Mutations in a nanobody designed against a Gemmiger DUF6514 family protein

The target is a DUF6514 family protein from Gemmiger, or possibly one domain of it: MKIVFLYRCIPYRISLPDAGVCLTYGLAALQRTDAGWQTLQLVPDVSVNRALVEELAIRCTVNQLEPCHMEDVIEDALAF

The starting nanobody, numbered sequentially along its chain like the target, is: QVQLVESGGGLVQAGGSLRLSCAASGSVSGIYLMGWYRQAPGKQRELVAVIIGRTKTSYADSVEGRSTISSDNAKNTVYLQLSSLKPEDTAVYYCNAVVEDPRNPVRLPDYWGQGTQVTVSS

A model of the two together, with the target as the first chain:
Amino acid sequence: MKIVFLYRCIPYRISLPDAGVCLTYGLAALQRTDAGWQTLQLVPDVSVNRALVEELAIRCTVNQLEPCHMEDVIEDALAF
Amino acid sequence: QVQLVESGGGLVQAGGSLRLSCAASGSVSGIYLMGWYRQAPGKQRELVAVIIGRTKTSYADSVEGRSTISSDNAKNTVYLQLSSLKPEDTAVYYCNAVVEDPRNPVRLPDYWGQGTQVTVSS
Repeated sequence: MKIVFLYRCIPYRISLPDAGVCLTYGLAALQRTDAGWQTLQLVPDVSVNRALVEELAIRCTVNQLEPCHMEDVIEDALAF
Repeated sequence: QVQLVESGGGLVQAGGSLRLSCAASGSVSGIYLMGWYRQAPGKQRELVAVIIGRTKTSYADSVEGRSTISSDNAKNTVYLQLSSLKPEDTAVYYCNAVVEDPRNPVRLPDYWGQGTQVTVSS
């Protein structure tokens, strides 16, 4: 097995009309390069639930999810 | 900056066991992934085992069932327990760490130790 993709939970600040500035979490996919890891794809504002997005990032990394499937995996995690 | 120091390598007979250690120092609070790679002479470096988010583990097929990666978060140390060792496990074993940097959303560097030799005799 190879680890060629890494997924990380990224914090974001967003503005909501009725709630002001809130902390939310996105999911980033990174690709292995000679110099380390470079971001390929970022889905901001996946969930305000940090633990959900952190566990999702770990699962995607362990399973070596191809980044083209990120949106499907995010939808499934949020539907649960 | 993170420094990684491997230890625990050595000469062992086939069927034996070893525990490798990787001690991390420096800015260790952001470590997201730690793993073990190995490189035998004339071969490409290959993944052996990885621990992600201090909780989830994954193993190469060649060592699955014969290895356990674990962490001692208080000591910032990751272990690789190898058992039922075979001559083909002979290699230099390298520790790797990936460190989160919230100030750099584009790139994450990784860090490598100097390696520890494991030699399995028949």

All structures and binding effects here are computed estimates that only experiment could confirm.

Introducing S58->N is predicted to raise binding to the target. In the binder's CDR2, serine rests against target M1. Asparagine keeps that contact and adds a hydrogen bond to the backbone of target V62, probably because its amide reaches farther than a serine hydroxyl. This candidate becomes the parent, the design on which further mutations are made.

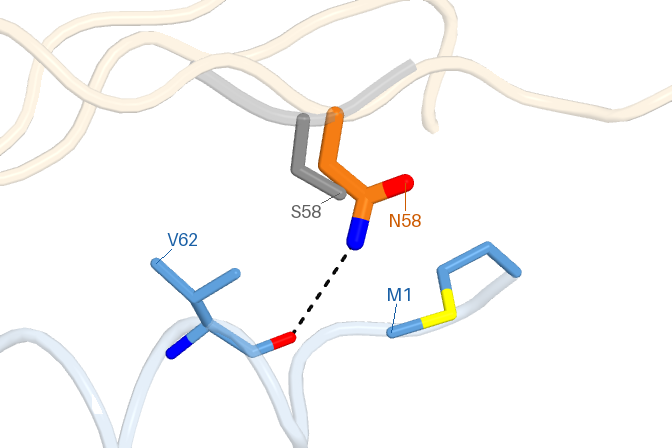
S58->N beside target M1 and V62, with the old side chain gray, the new one orange and target residues blue. Only one of the repeated predictions is pictured each time, with dashes for its possible hydrogen bonds; the text counts only contacts that most of the models share.

Once I52->V + L108->V are made, the modeled interaction is greatly strengthened. In CDR2, the smaller valine retains target T61 and V62 and also meets I58. In CDR3, leucine lies against target R8 and L30 and shares a backbone hydrogen bond with W37, whereas valine packs against L6, R8 and W37. Shorter hydrophobic side chains may let the surfaces settle together, though neither mutation can be credited alone. Both are carried forward.

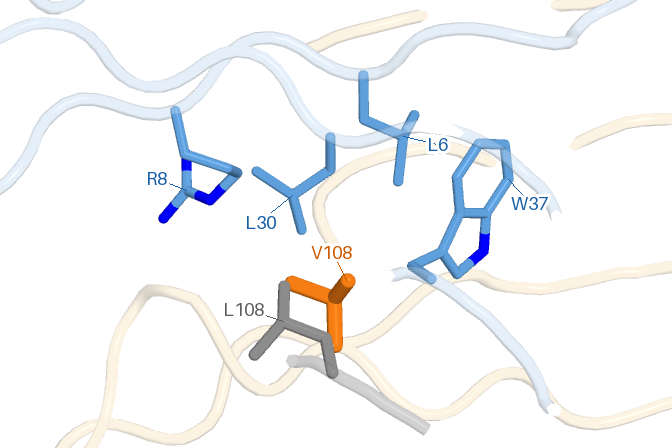
L108->V among target L6, R8, L30 and W37.

If L33->M + P105->L are engineered into this binder, the target is expected to find it an essentially unchanged partner. Methionine in CDR1 turns glancing contacts into packing against target I3, L6 and W37. Leucine in CDR3 keeps proline's contact with target I10 and adds a backbone hydrogen bond to T39. Binder Y32, however, loses its hold on target R8 and T61, so gains and losses may cancel. The parent stays.

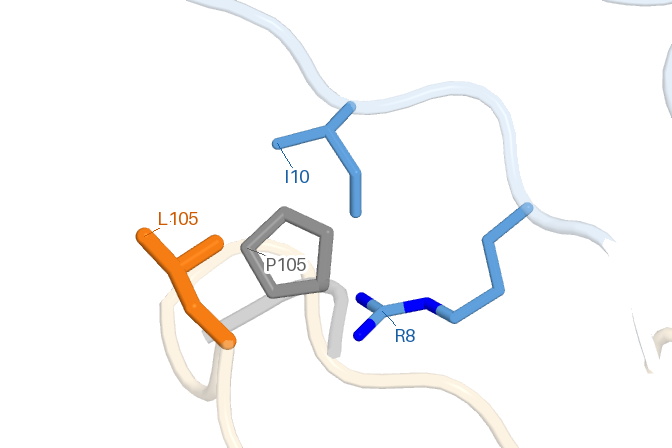
P105->L near target R8 and I10, with the old binder laid onto the new pose.

What is modeled next is V50->T + V108->W, and it appears to impair binding severely. No reliable bound arrangement emerges. In the parent, binder V50 only grazes target I3, while V108 fits against L6, R8 and W37. A bulky indole plausibly overfills that site, although the polar threonine could also contribute. The pair is dropped.

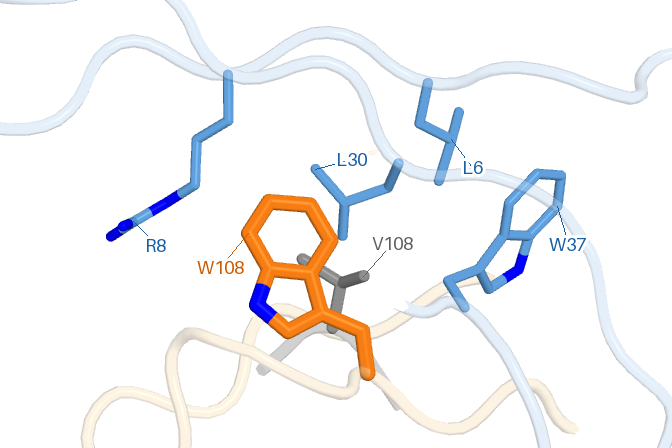
V108->W with target L6, R8, L30 and W37.

Seemingly, the M34->V + V106->L candidate's predicted affinity is higher than the parent's. Position 34 in CDR1 makes no lasting target contact with either side chain, and position 106 in CDR3 packs against target I10 with both. The new contact lies elsewhere, between binder framework L47 and target K2. Leucine may fit the hydrophobic surface better, or valine may adjust the binder's core, but the contacts do not decide the matter. This candidate is the new parent.

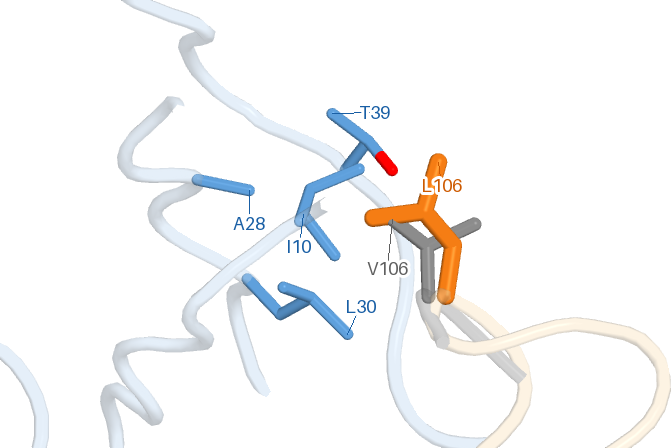
V106->L near target I10, A28, L30 and T39.

For Y32->G + L106->F, the computed result is a regression from the parent. Binder Y32, in CDR1, packs against target R8 and I58 and hydrogen-bonds to T61 and the backbones of Y7 and A57. Glycine keeps none of this. Phenylalanine at 106 gives up target I10 and merely skims R8, L30, W37 and T39. Either loss could account for the decline, and neither mutation is kept.

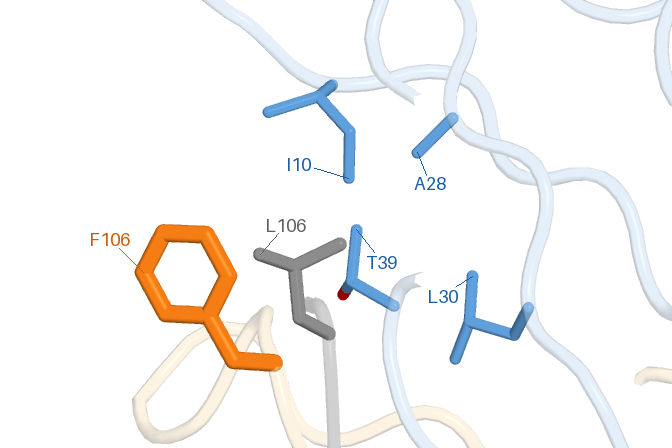
L106->F near target I10, A28, L30 and T39.

Introducing Y32->G + G53->A is predicted to lower binding sharply. Alanine in CDR2 makes firmer contact with target I58, and binder Y37 and N96 gain hydrogen bonds to target R32, but the tyrosine's network at 32 is gone again. Its removal is the likeliest common cause in this candidate and the previous one, though alanine may also restrict a backbone that needs glycine's freedom. The parent is retained.

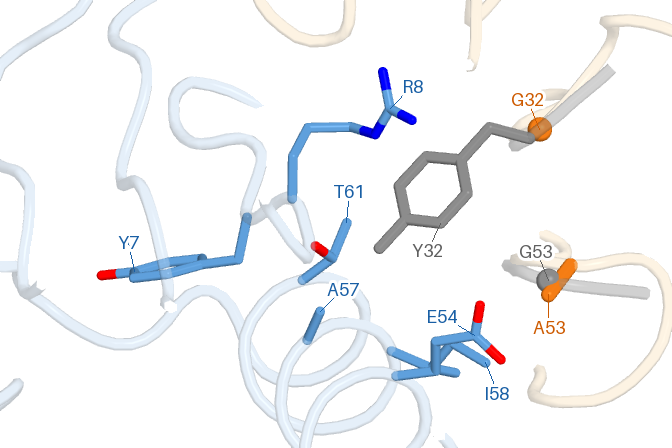
Y32->G + G53->A with target Y7, R8, E54, A57, I58 and T61.

Once T57->V + E100->Y are made, the predicted interaction is undermined. Binder position 57 only brushes target V62 before and after. In CDR3, E100 forms a salt bridge with target R8 while lying close to the like-charged E54. Tyrosine removes that repulsion and still packs against R8, but forfeits the salt bridge, and binder V108 slips off target L6. The charge pair seems worth more than the repulsion costs, and the parent stands.

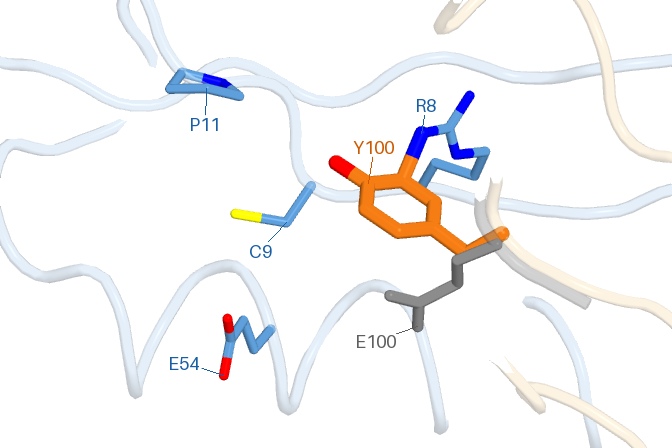
E100->Y near target R8, C9, P11 and E54.

If Y59->F + V108->P are engineered into the binder, the model gives the target about as tight a partner as before. Either ring at binder position 59 scarcely reaches target M1. Proline at 108 keeps target W37 and exchanges L6 for L30, while binder V98 takes up the contact with L6. The site apparently accepts another compact, nonpolar residue. With no clear gain, the parent remains.

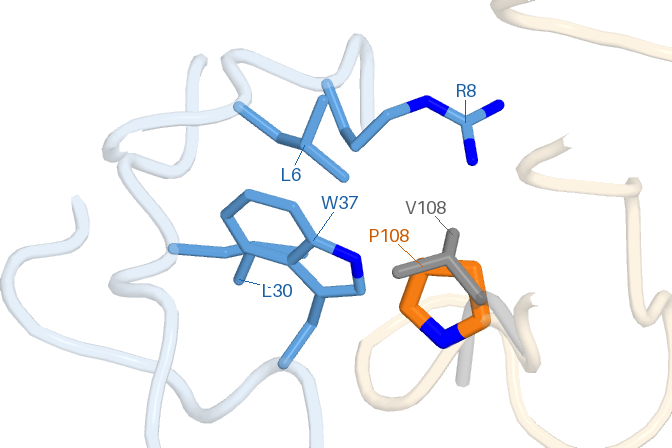
V108->P among target L6, R8, L30 and W37.

The next candidate carries V52->Y + V108->W, which appears to impair modeled binding drastically. Once more no dependable complex is found. The parent's valines fit against target I58, T61 and V62 at one site and L6 and W37 at the other, and large rings could crowd both. Tryptophan at 108 is common to this collapse and the earlier one, making it the main suspect. The pair is discarded.

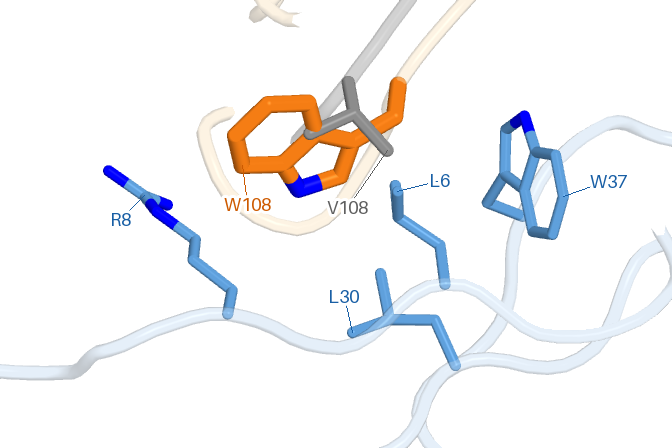
V108->W alongside target L6, R8, L30 and W37.

The P105->A candidate's computed affinity, compared with the parent's, is about the same. Proline packs against target I10, while alanine makes only light contact with R8, I10 and P11. Binder V98 gains target L6, and binder Y32 loses its hydrogen bonds to A57 and T61. With leucine also tolerated earlier, position 105 seems undemanding. The parent keeps its proline.

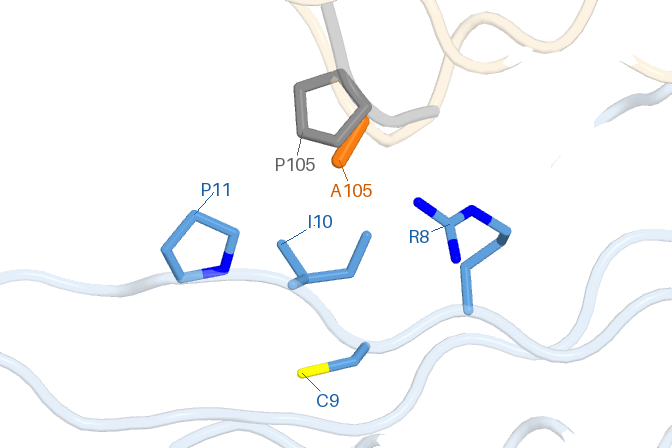
P105->A near target R8, C9, I10 and P11.

For T55->V + N58->R, the prediction is little or no change from the parent. Valine in CDR2 packs against target I58, which threonine only grazes. Arginine preserves asparagine's contact with target M1 and its hydrogen bond to the V62 backbone, and packs against V62 as well. Another long hydrogen-bond donor can apparently serve here, but the added packing brings no evident benefit, so the pair is not adopted.

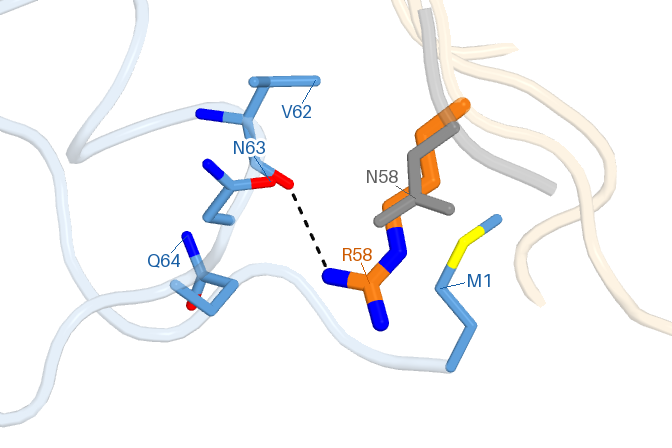
N58->R near target M1, V62, N63 and Q64.

Introducing L33->V is expected to leave binding essentially intact. Binder L33 lies just within reach of target I3, L6 and T61, and valine keeps faint contact with L6 and T61. Since the earlier methionine candidate is also neutral, this position seems to contribute little across these nonpolar side chains. The parent is unchanged.

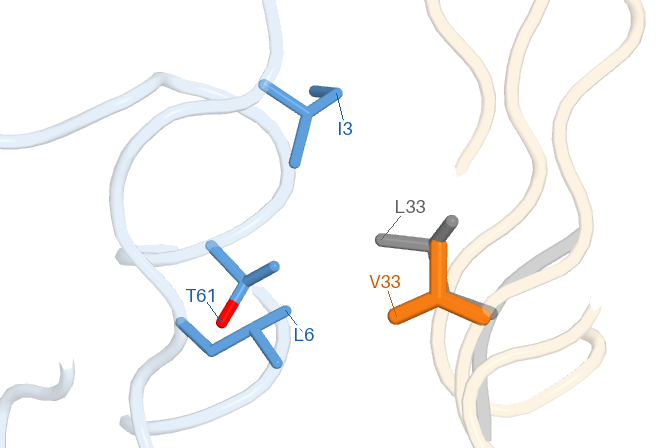
L33->V near target I3, L6 and T61.

Once V52->M + L106->Y are made, the computed interaction is badly weakened. Methionine meets the same target residues as valine, I58, T61 and V62, and tyrosine keeps I10 while adding a hydrogen bond to target Y12. Yet binder Y32 loses its packing on target I58 and its bonds to A57 and T61. The larger side chains may shift the binder enough to loosen that anchor, though their shares cannot be separated. Both are rejected.

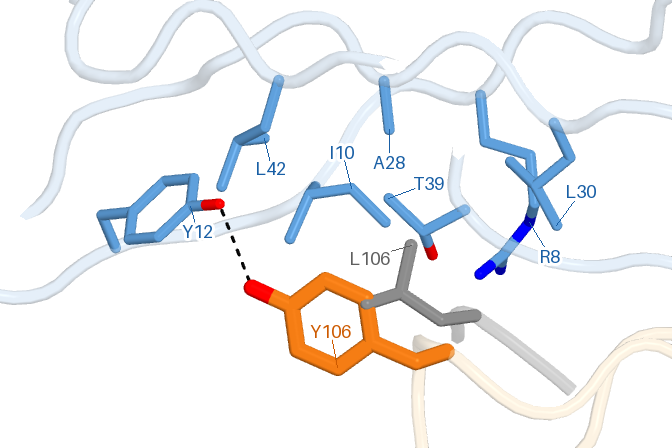
L106->Y with target R8, I10, Y12, A28, L30, T39 and L42.

If T55->W is engineered into the binder, the target is predicted to bind it much as it does the parent. Tryptophan packs against target I58, where threonine hardly reaches. Elsewhere, binder V98, P105 and V108 gain contacts, while N58 and Y32 lose hydrogen bonds to the target backbone. Position 55 seems to have room for bulk without profiting from it, and the parent stays.

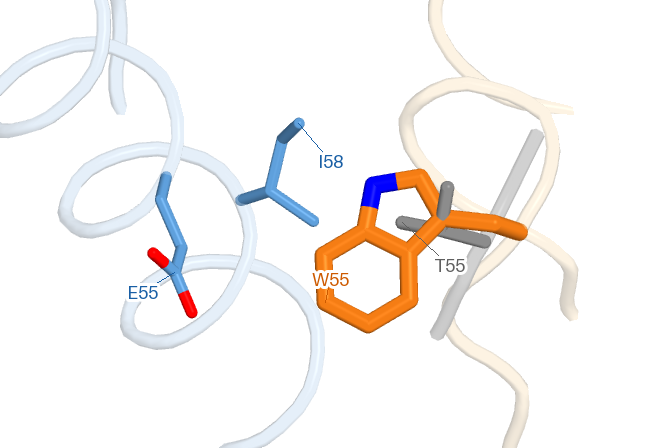
T55->W near target E55 and I58.

What is modeled in this case is N58->L + Y59->K, and it appears to impair binding. Leucine still rests on target M1, but its side chain cannot hydrogen-bond to the V62 backbone. Lysine, like tyrosine, is only marginally in contact with M1. Binder Y32 also loses its bond to target A57, and binder L47 its contact with K2. The missing donor at 58 is a plausible cause, although the neutral T55->W candidate lacks that bond too, and lysine may share the blame. The pair is not kept.

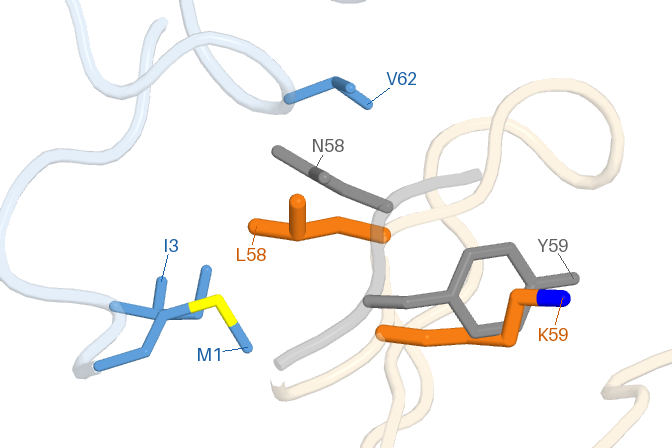
N58->L + Y59->K near target M1, I3 and V62.

The best design overall carries M34->V + I52->V + S58->N + V106->L + L108->V. It is predicted to bind far better than the starting nanobody, with a confidently modeled interface, and its sequence is: QVQLVESGGGLVQAGGSLRLSCAASGSVSGIYLVGWYRQAPGKQRELVAVIVGRTKTNYADSVEGRSTISSDNAKNTVYLQLSSLKPEDTAVYYCNAVVEDPRNPLRVPDYWGQGTQVTVSS

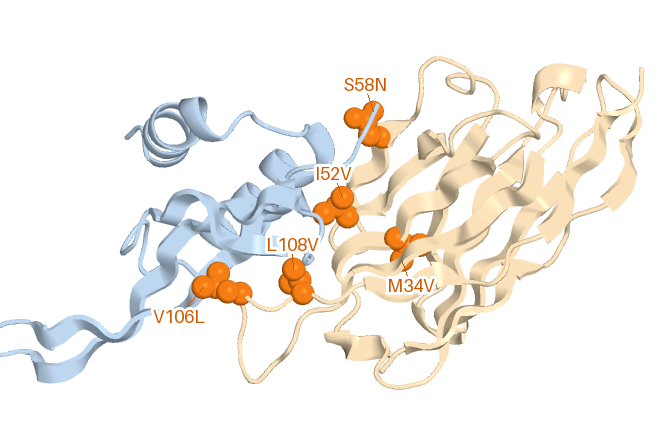
The final complex, with the target pale blue, the binder pale orange and side chains that differ from the start as orange spheres.

The predictions favor a binder that grips both the target's helix and its strands. Tyrosine at binder position 32 spans the two, combining ring packing with hydrogen bonds. Against the helix, the preferred residues are valine at 52, facing target I58, T61 and V62, and a donor such as asparagine at 58 for the V62 backbone, supported by binder K56. Against the strands, they are a compact nonpolar residue at 108, by target L6 and W37, and an aliphatic one such as leucine at 106, by target I10. Acidic residues at binder 100 and 110 pair with target R8 and R32, while binder L47 and V50 cover the target's N-terminal residues.

Binder positions 33, 55 and 105 tolerate change with little predicted effect. The models disfavor glycine at 32, tryptophan at 108, methionine or tyrosine at 52, aromatic rings at 106, leucine at 58 and loss of the charge at 100, though each of these judgments rests on paired mutations. On this target, side chains that fit modestly and preserve the existing anchors tend to fare better in the predictions than larger ones that add contacts.